# Substitutions in a minibinder against a carrier domain-containing protein

The target is a carrier domain-containing protein from Candidatus Gottesmanbacteria.

Target sequence: MNNLGSIKNIISEQFGVSDNIIEPDAKLASDLNLTQLEIIDILTILSRKLKFALPDNIDIESIKSVSDIQNLIEENSEDL

Starting binder: SEERRERRREGLYAVSDAFKPGRIELRRQIREAVANGDSEEEIARLKAAYEAFMEGFGEEIAKVYAA

Folding the sequences together gives this model.
């Protein structure tokens, strides 16, 4: 499942980040100017939209790049 | 338990929904102030207001996890 489009849509539309700099290797803090609190909100919004389970305790310090968000979604979303 | 996890999710969604309009507006004001060339002092004041707003968001998030 490719969730990059949803991630880009949320970050660009709701956080005002240029769509073209939202790439998998982009650093959430230094490249996108997002704080840990904003990242928590982004994960919450994505969890609702994409129907994945937020972990009971998120190690927010480990979520540093767009690809880290992609991995969290993939690890918590698939019921086959 | 499963009930506790569901209550936490619902609480997180509710806090996110409640803070969304203010977050969007404050970020818009900062972007507009930068684009208009407003003073560094005015931009810093807007950023401080945004930081205080997001502190309130963080407090509500912490309450959801503590519940």
């Amino acid at each position: 499942m490719n969730n990059l489009g949803s991630i880009k849509n949320i970050i660009s539309e709701q956080f005002g980040v240029s769509d073209n700099i939202i790439e998998p290797d982009a650093k959430l803090a230094s490249d996108l100017n997002l704080t840990q609190l904003e990242i928590i909100d982004i994960l919450t919004i994505l969890s609702r939209k994409l129907k994945f389970a937020l972990p009971d305790n998120i190690d927010i310090e480990s979520i540093k790049s767009v690809s880290d968000i992609q991995n969290l979604i993939e690890e918590n979303s698939e019921d086959l | 338990s499963e009930e506790r996890r569901e209550r936490r999710r619902e609480g997180l969604y509710a806090v996110s929904d409640a803070f969304k309009p203010g977050r969007i507006e404050l970020r818009r004001q900062i972007r507009e102030a930068v684009a208009n060339g407003d003073s560094e002092e005015e931009i810093a004041r807007l950023k401080a207001a945004y930081e205080a707003f997001m502190e309130g968001f963080g407090e509500e998030i912490a309450k959801v996890y503590a519940a």

Every structure and outcome here comes from computed predictions, not from measurements.

## Round 1

Binder Tyr65, which sits in helix 2 and grazes target Asp56 and Ile58, changes to Met. Against the starting design, the first incumbent, its predicted binding is judged about equivalent.

Met65 packs on target Asp56, while binder Arg8 stops doing so. One contact seems to offset the other, and Tyr65 stays.

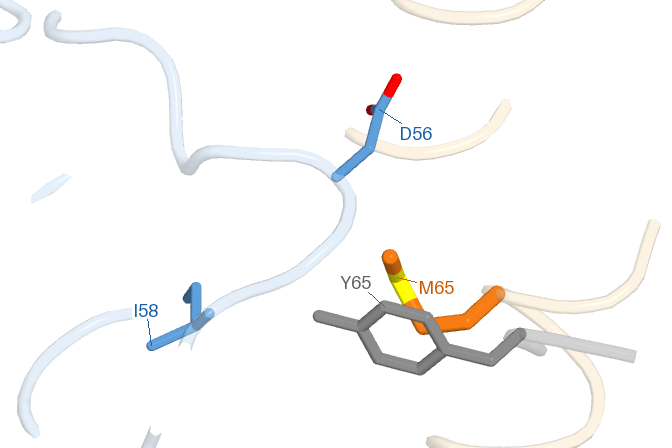
Tyr65 to Met near target Asp56 and Ile58, with the old side chain gray, the new one orange and target residues blue. Dashes in these pictures mark polar contacts in a single prediction; the text goes by what most predictions agree on, which may be fewer bonds.

## Round 2

Helix 1 takes two substitutions, Asp17 to Pro and Arg27 to Met. Asp17 forms a salt bridge with target Arg48, while Arg27 bridges to target Glu38, packs on Phe15 and hydrogen-bonds to its backbone. The pair's predicted affinity trails the incumbent's by far.

No reliable pose emerges. Proline may disrupt the helix, and two charge pairs are removed, but the effects cannot be separated.

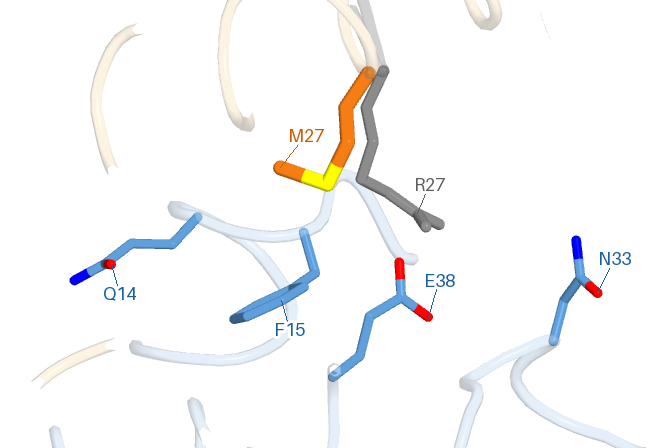
Arg27 to Met, overlaid on the earlier design's pose, with target Gln14, Phe15, Asn33 and Glu38.

## Round 3

The substitutions are Arg31 to Gln and Phe57 to Val. Arg31, in helix 1, brushes target Gly16, and Phe57, in helix 2, packs on target Leu37 and Asp41. The variant is modelled as a much weaker binder.

Its placement on the target is again uncertain. Valine has less reach than phenylalanine and suits helices less well, making it the likelier cause.

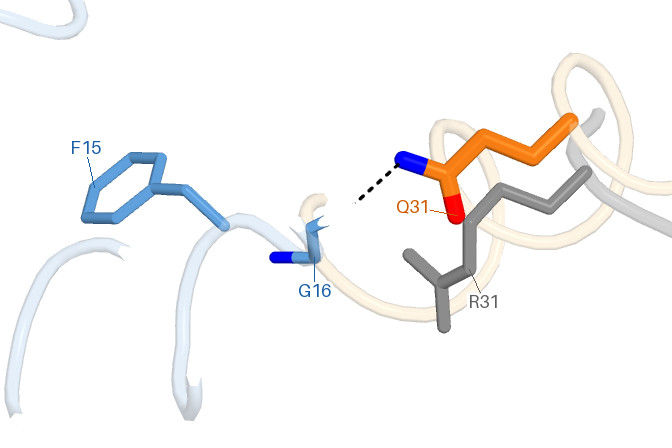
Arg31 to Gln beside target Phe15 and Gly16.

## Round 4

Arg31, with its faint contact to target Gly16, changes to Lys alone. Predicted binding is judged about equal to the incumbent's, so Arg31 stays.

Lys31 makes no lasting target contact. The position looks peripheral, which adds to the suspicion of Val57 in round 3, although lysine keeps a charge that glutamine lacks.

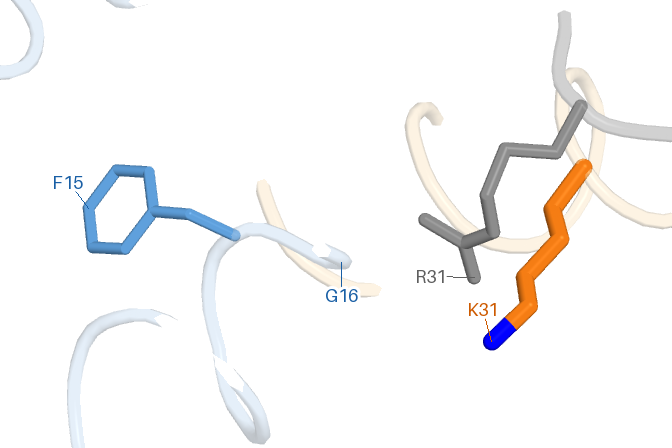
Arg31 to Lys beside target Phe15 and Gly16.

## Round 5

This round combines Arg8 to Phe and Asp17 to Thr in helix 1. Arg8 packs and pairs with target Asp56, and Asp17 pairs with target Arg48. The computed affinity falls below the incumbent's.

Phe8 still packs on Asp56, but Thr17 has no stable partner, and binder Met54 slips off target Glu38. Losing the Arg48 salt bridge is a plausible cost, though neither substitution is isolated.

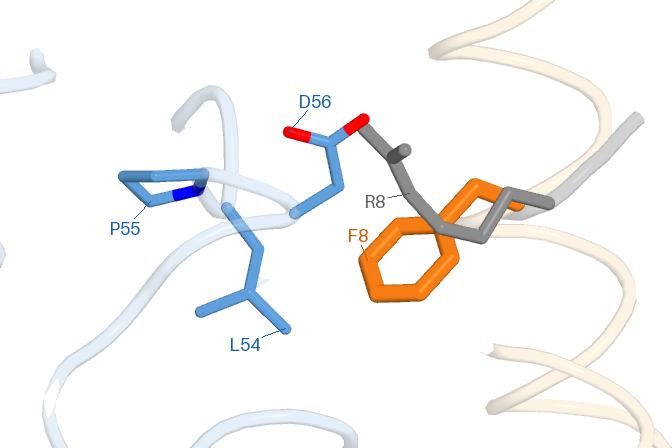
Arg8 to Phe near target Leu54, Pro55 and Asp56.

## Round 6

Helix 2 receives Tyr50 to Ala and Glu55 to Lys. Tyr50 packs on and hydrogen-bonds to target Glu38, whereas Glu55 only skims target Leu37. The variant is predicted to bind far more weakly.

Ala50 loses hold of the target, Lys55 remains marginal, and binder Arg8 no longer packs on target Asp56. The missing ring and hydroxyl probably matter most, although the charge reversal may contribute.

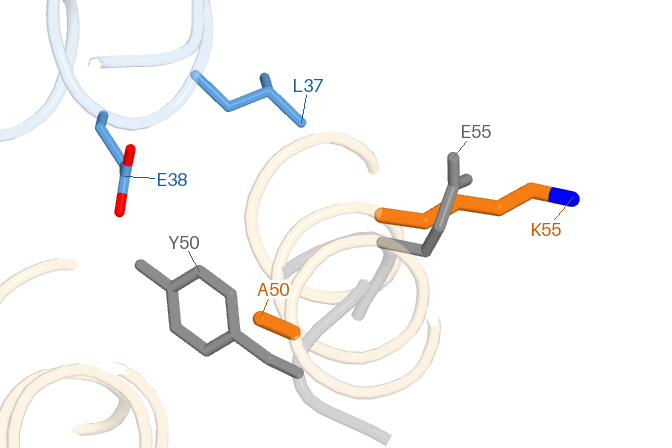
Tyr50 to Ala and Glu55 to Lys near target Leu37 and Glu38.

## Round 7

Arg9, in helix 1, has no consistent target contact and changes to Gln. Its predicted binding is judged better, and the variant becomes the incumbent.

Gln9 hydrogen-bonds to target Ser47 and the backbone of Phe52 and Leu54. A shorter, neutral amide can both donate and accept hydrogen bonds, which likely suits this exposed loop backbone.

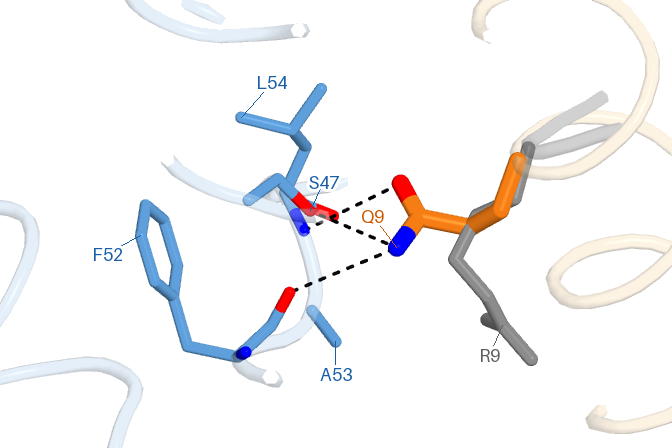
Arg9 to Gln with target Ser47, Phe52, Ala53 and Leu54.

## Round 8

The substitutions are Tyr13 to Trp and Ile24 to Met, both in helix 1. Tyr13 lies against target Thr44, Ser47 and Arg48 and hydrogen-bonds to Ser47, while Ile24 just reaches target Gln14. The modelled affinity exceeds the incumbent's, and both are carried forward.

Trp13 keeps the Ser47 bond and the packing on Thr44 and Arg48, and Met24 packs on Gln14. The broader ring, methionine's longer reach or both could explain the gain.

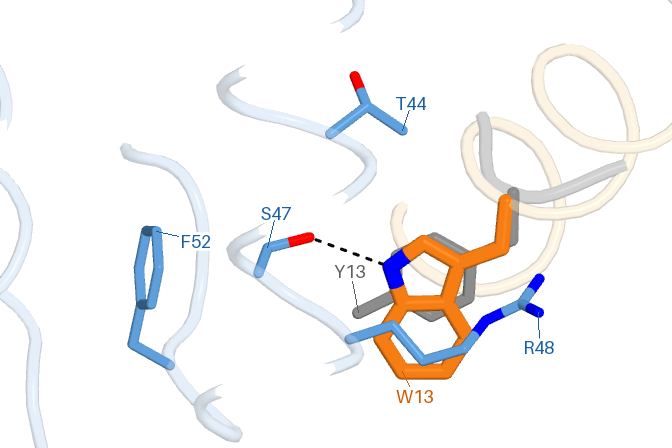
Tyr13 to Trp with target Thr44, Ser47, Arg48 and Phe52.

## Round 9

Arg8 changes to Val. In the incumbent it packs and pairs with target Asp56 and hydrogen-bonds to the Leu54 backbone. The variant is the stronger predicted binder and takes over as incumbent.

Val8 still packs on Asp56. Binder Arg4 now supplies that salt bridge, and binder Arg5 packs on target Leu54 and bonds to its backbone. The small side chain may let these neighbours move in, outweighing contacts lost by binder Gln9 and Arg31.

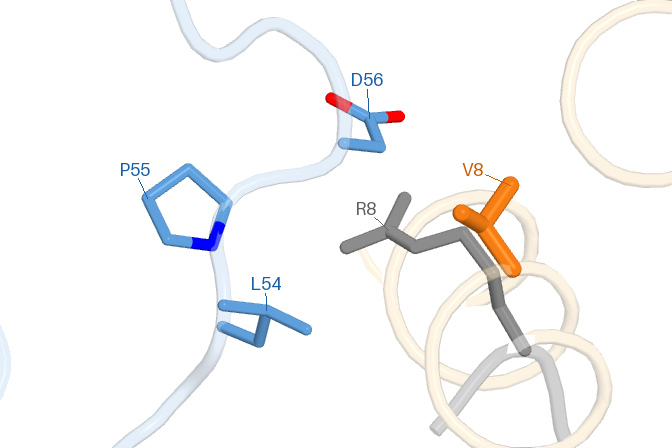
Arg8 to Val near target Leu54, Pro55 and Asp56.

## Round 10

Met54, in helix 2, packs on target Leu37 and changes to Arg. Predicted binding is judged far worse than the incumbent's.

Arg54 only grazes target Thr35 and Glu38. Binder Phe57 also loses its packing on Leu37, as does Tyr50 on Glu38. A charge here seems to unsettle the whole nonpolar patch.

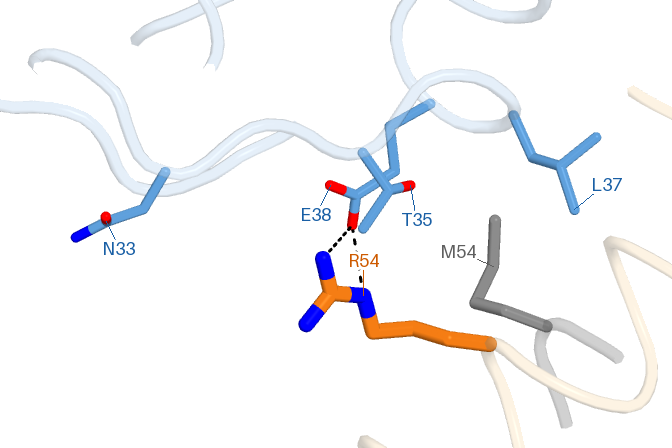
Met54 to Arg with target Asn33, Thr35, Leu37 and Glu38.

## Round 11

Helix 1 takes Asp17 to Gly and Lys20 to Pro. Asp17 pairs with target Arg48, and Lys20 lightly touches target Gln14. The expected affinity lies far below the incumbent's.

Gly17 has no steady partner and Pro20 stays marginal, while binder Leu12 and Ser16 gain some packing. The lost salt bridge may be responsible, but glycine and proline also tend to destabilize helices.

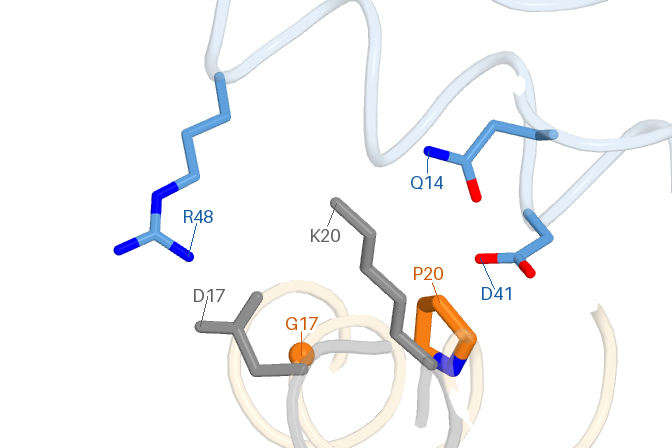
Asp17 to Gly and Lys20 to Pro with target Gln14, Asp41 and Arg48.

## Round 12

Leu12, in helix 1, makes faint contact with target Thr44 and Leu54 and changes to Val. The variant is modelled as much the weaker binder.

Val12 packs on Thr44 and several other contacts appear, but binder Arg5 loses target Ala53 and Leu54, including its backbone hydrogen bond. Leucine may set the spacing that lets Arg5 reach this loop.

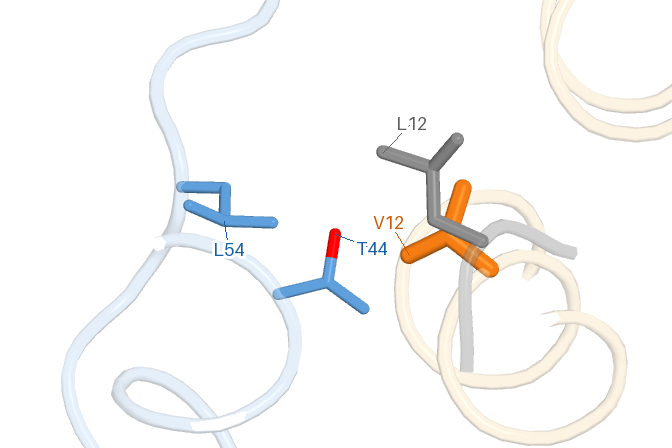
Leu12 to Val near target Thr44 and Leu54.

## Round 13

This round pairs Arg23 to Lys with Phe57 to Asn. Arg23, in helix 1, hydrogen-bonds to target Gln14's side chain and backbone, packs on Phe15 and bridges to Asp41. Phe57 covers target Leu37 and Asp41. Predicted binding is judged far worse.

Lys23 keeps only the salt bridge, Asn57 disengages, and binder Tyr50 stops packing on target Glu38. Lysine lacks arginine's flat, multiply bonding head and asparagine lacks a nonpolar ring, so either could be costly.

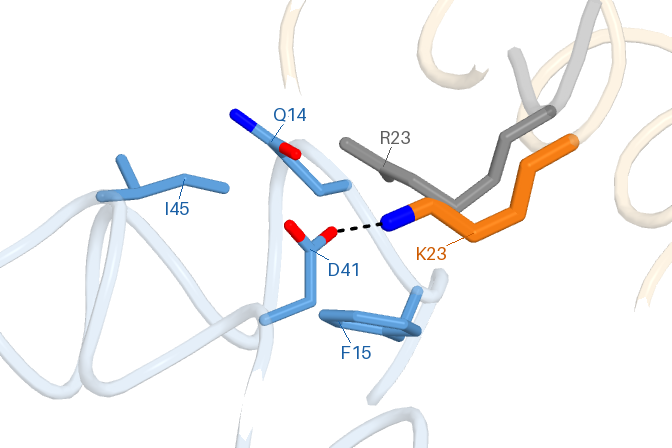
Arg23 to Lys with target Gln14, Phe15, Asp41 and Ile45.

## Round 14

The substitutions are Arg4 to Tyr and Arg27 to Met, both in helix 1. Arg4 packs and pairs with target Asp56, while Arg27 engages target Phe15 and Glu38. The computed affinity roughly equals that of the incumbent, which stays.

Both salt bridges vanish, as does binder Arg23's bond to the target Gln14 side chain. Packing may compensate: Tyr4 rests on target Asp56, Met27 on Gln14 and Phe15, and binder Met54 on Glu38. This tolerance points toward Pro17 as the problem in round 2.

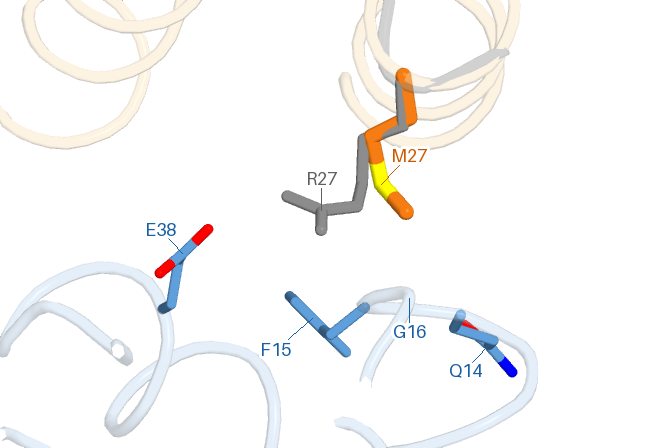
Arg27 to Met with target Gln14, Phe15, Gly16 and Glu38.

## Round 15

This round brings Gln9 to Leu and Trp13 to Leu. Gln9 packs on target Leu54 and bonds to its backbone, while Trp13 bonds to target Ser47 and packs on Arg48. The variant is predicted to be a far weaker binder.

Leu9 packs on target Leu54, and Leu13 on Thr44 and Arg48, but both hydrogen bonds disappear, along with binder Arg5's bond to Leu54. Nonpolar contact alone appears insufficient here, though the substitutions are not separated.

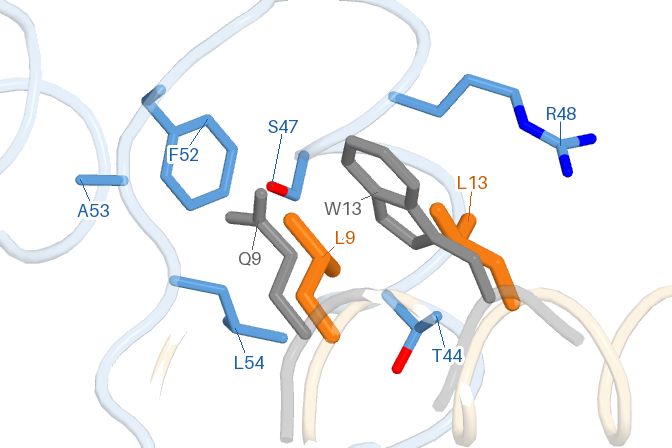
Gln9 to Leu and Trp13 to Leu with target Thr44, Ser47, Arg48, Phe52, Ala53 and Leu54.

## Round 16

Leu12, which lightly touches target Thr44 and Leu54, changes to Phe. Against the incumbent, its predicted binding is judged far worse.

Phe12 packs on Leu54, and helix 2 gains contacts, yet binder Arg5 again loses target Ala53 and Leu54. Smaller and larger side chains have the same effect, suggesting that leucine's shape matters despite its sparse contacts.

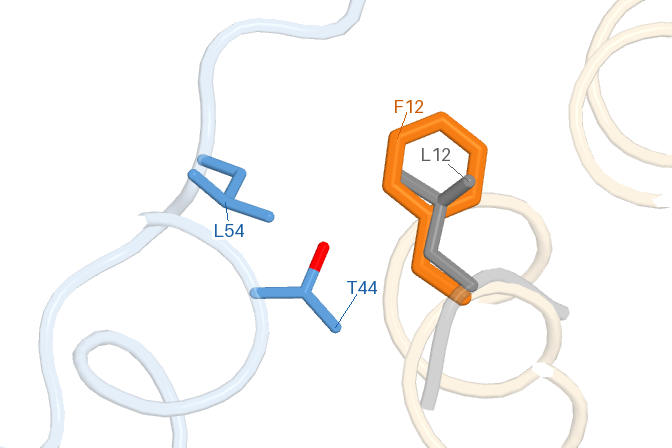
Leu12 to Phe near target Thr44 and Leu54.

## What the predictions favor

The best design is the round 9 incumbent, carrying Arg8 to Val, Arg9 to Gln, Tyr13 to Trp and Ile24 to Met. It has a confidently modelled interface and is predicted to bind far better than the start.

Final binder: SEERRERVQEGLWAVSDAFKPGRMELRRQIREAVANGDSEEEIARLKAAYEAFMEGFGEEIAKVYAA

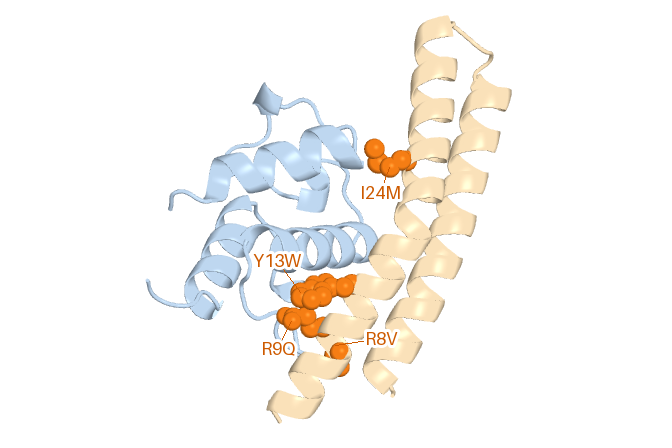
The final complex, with the target pale blue, the binder pale orange and side chains that differ from the start as orange spheres.

Along the target's Ala53 to Asp56 loop, the predictions favor backbone hydrogen bonds from binder Arg5 and Gln9, a compact Val8 and leucine at position 12. Beside target Ser47 and Arg48, they favor a hydrogen-bonding aromatic at binder position 13 and an acid at 17, although position 17 never changes alone.

Around target Gln14, Phe15 and Asp41, the best design uses binder Ser16 and Arg23 for polar contacts and Met24 for packing. Target Leu37 appears to want nonpolar cover from binder Met54 and Phe57, with Tyr50 bonding to neighbouring target Glu38.

Binder positions 4, 27, 31 and 65 look more tolerant. The predictions argue against resizing Leu12, placing a charge at 54, shrinking the aromatics, trading hydrogen bonds for leucines at 9 and 13, and putting proline or glycine in the middle of helix 1.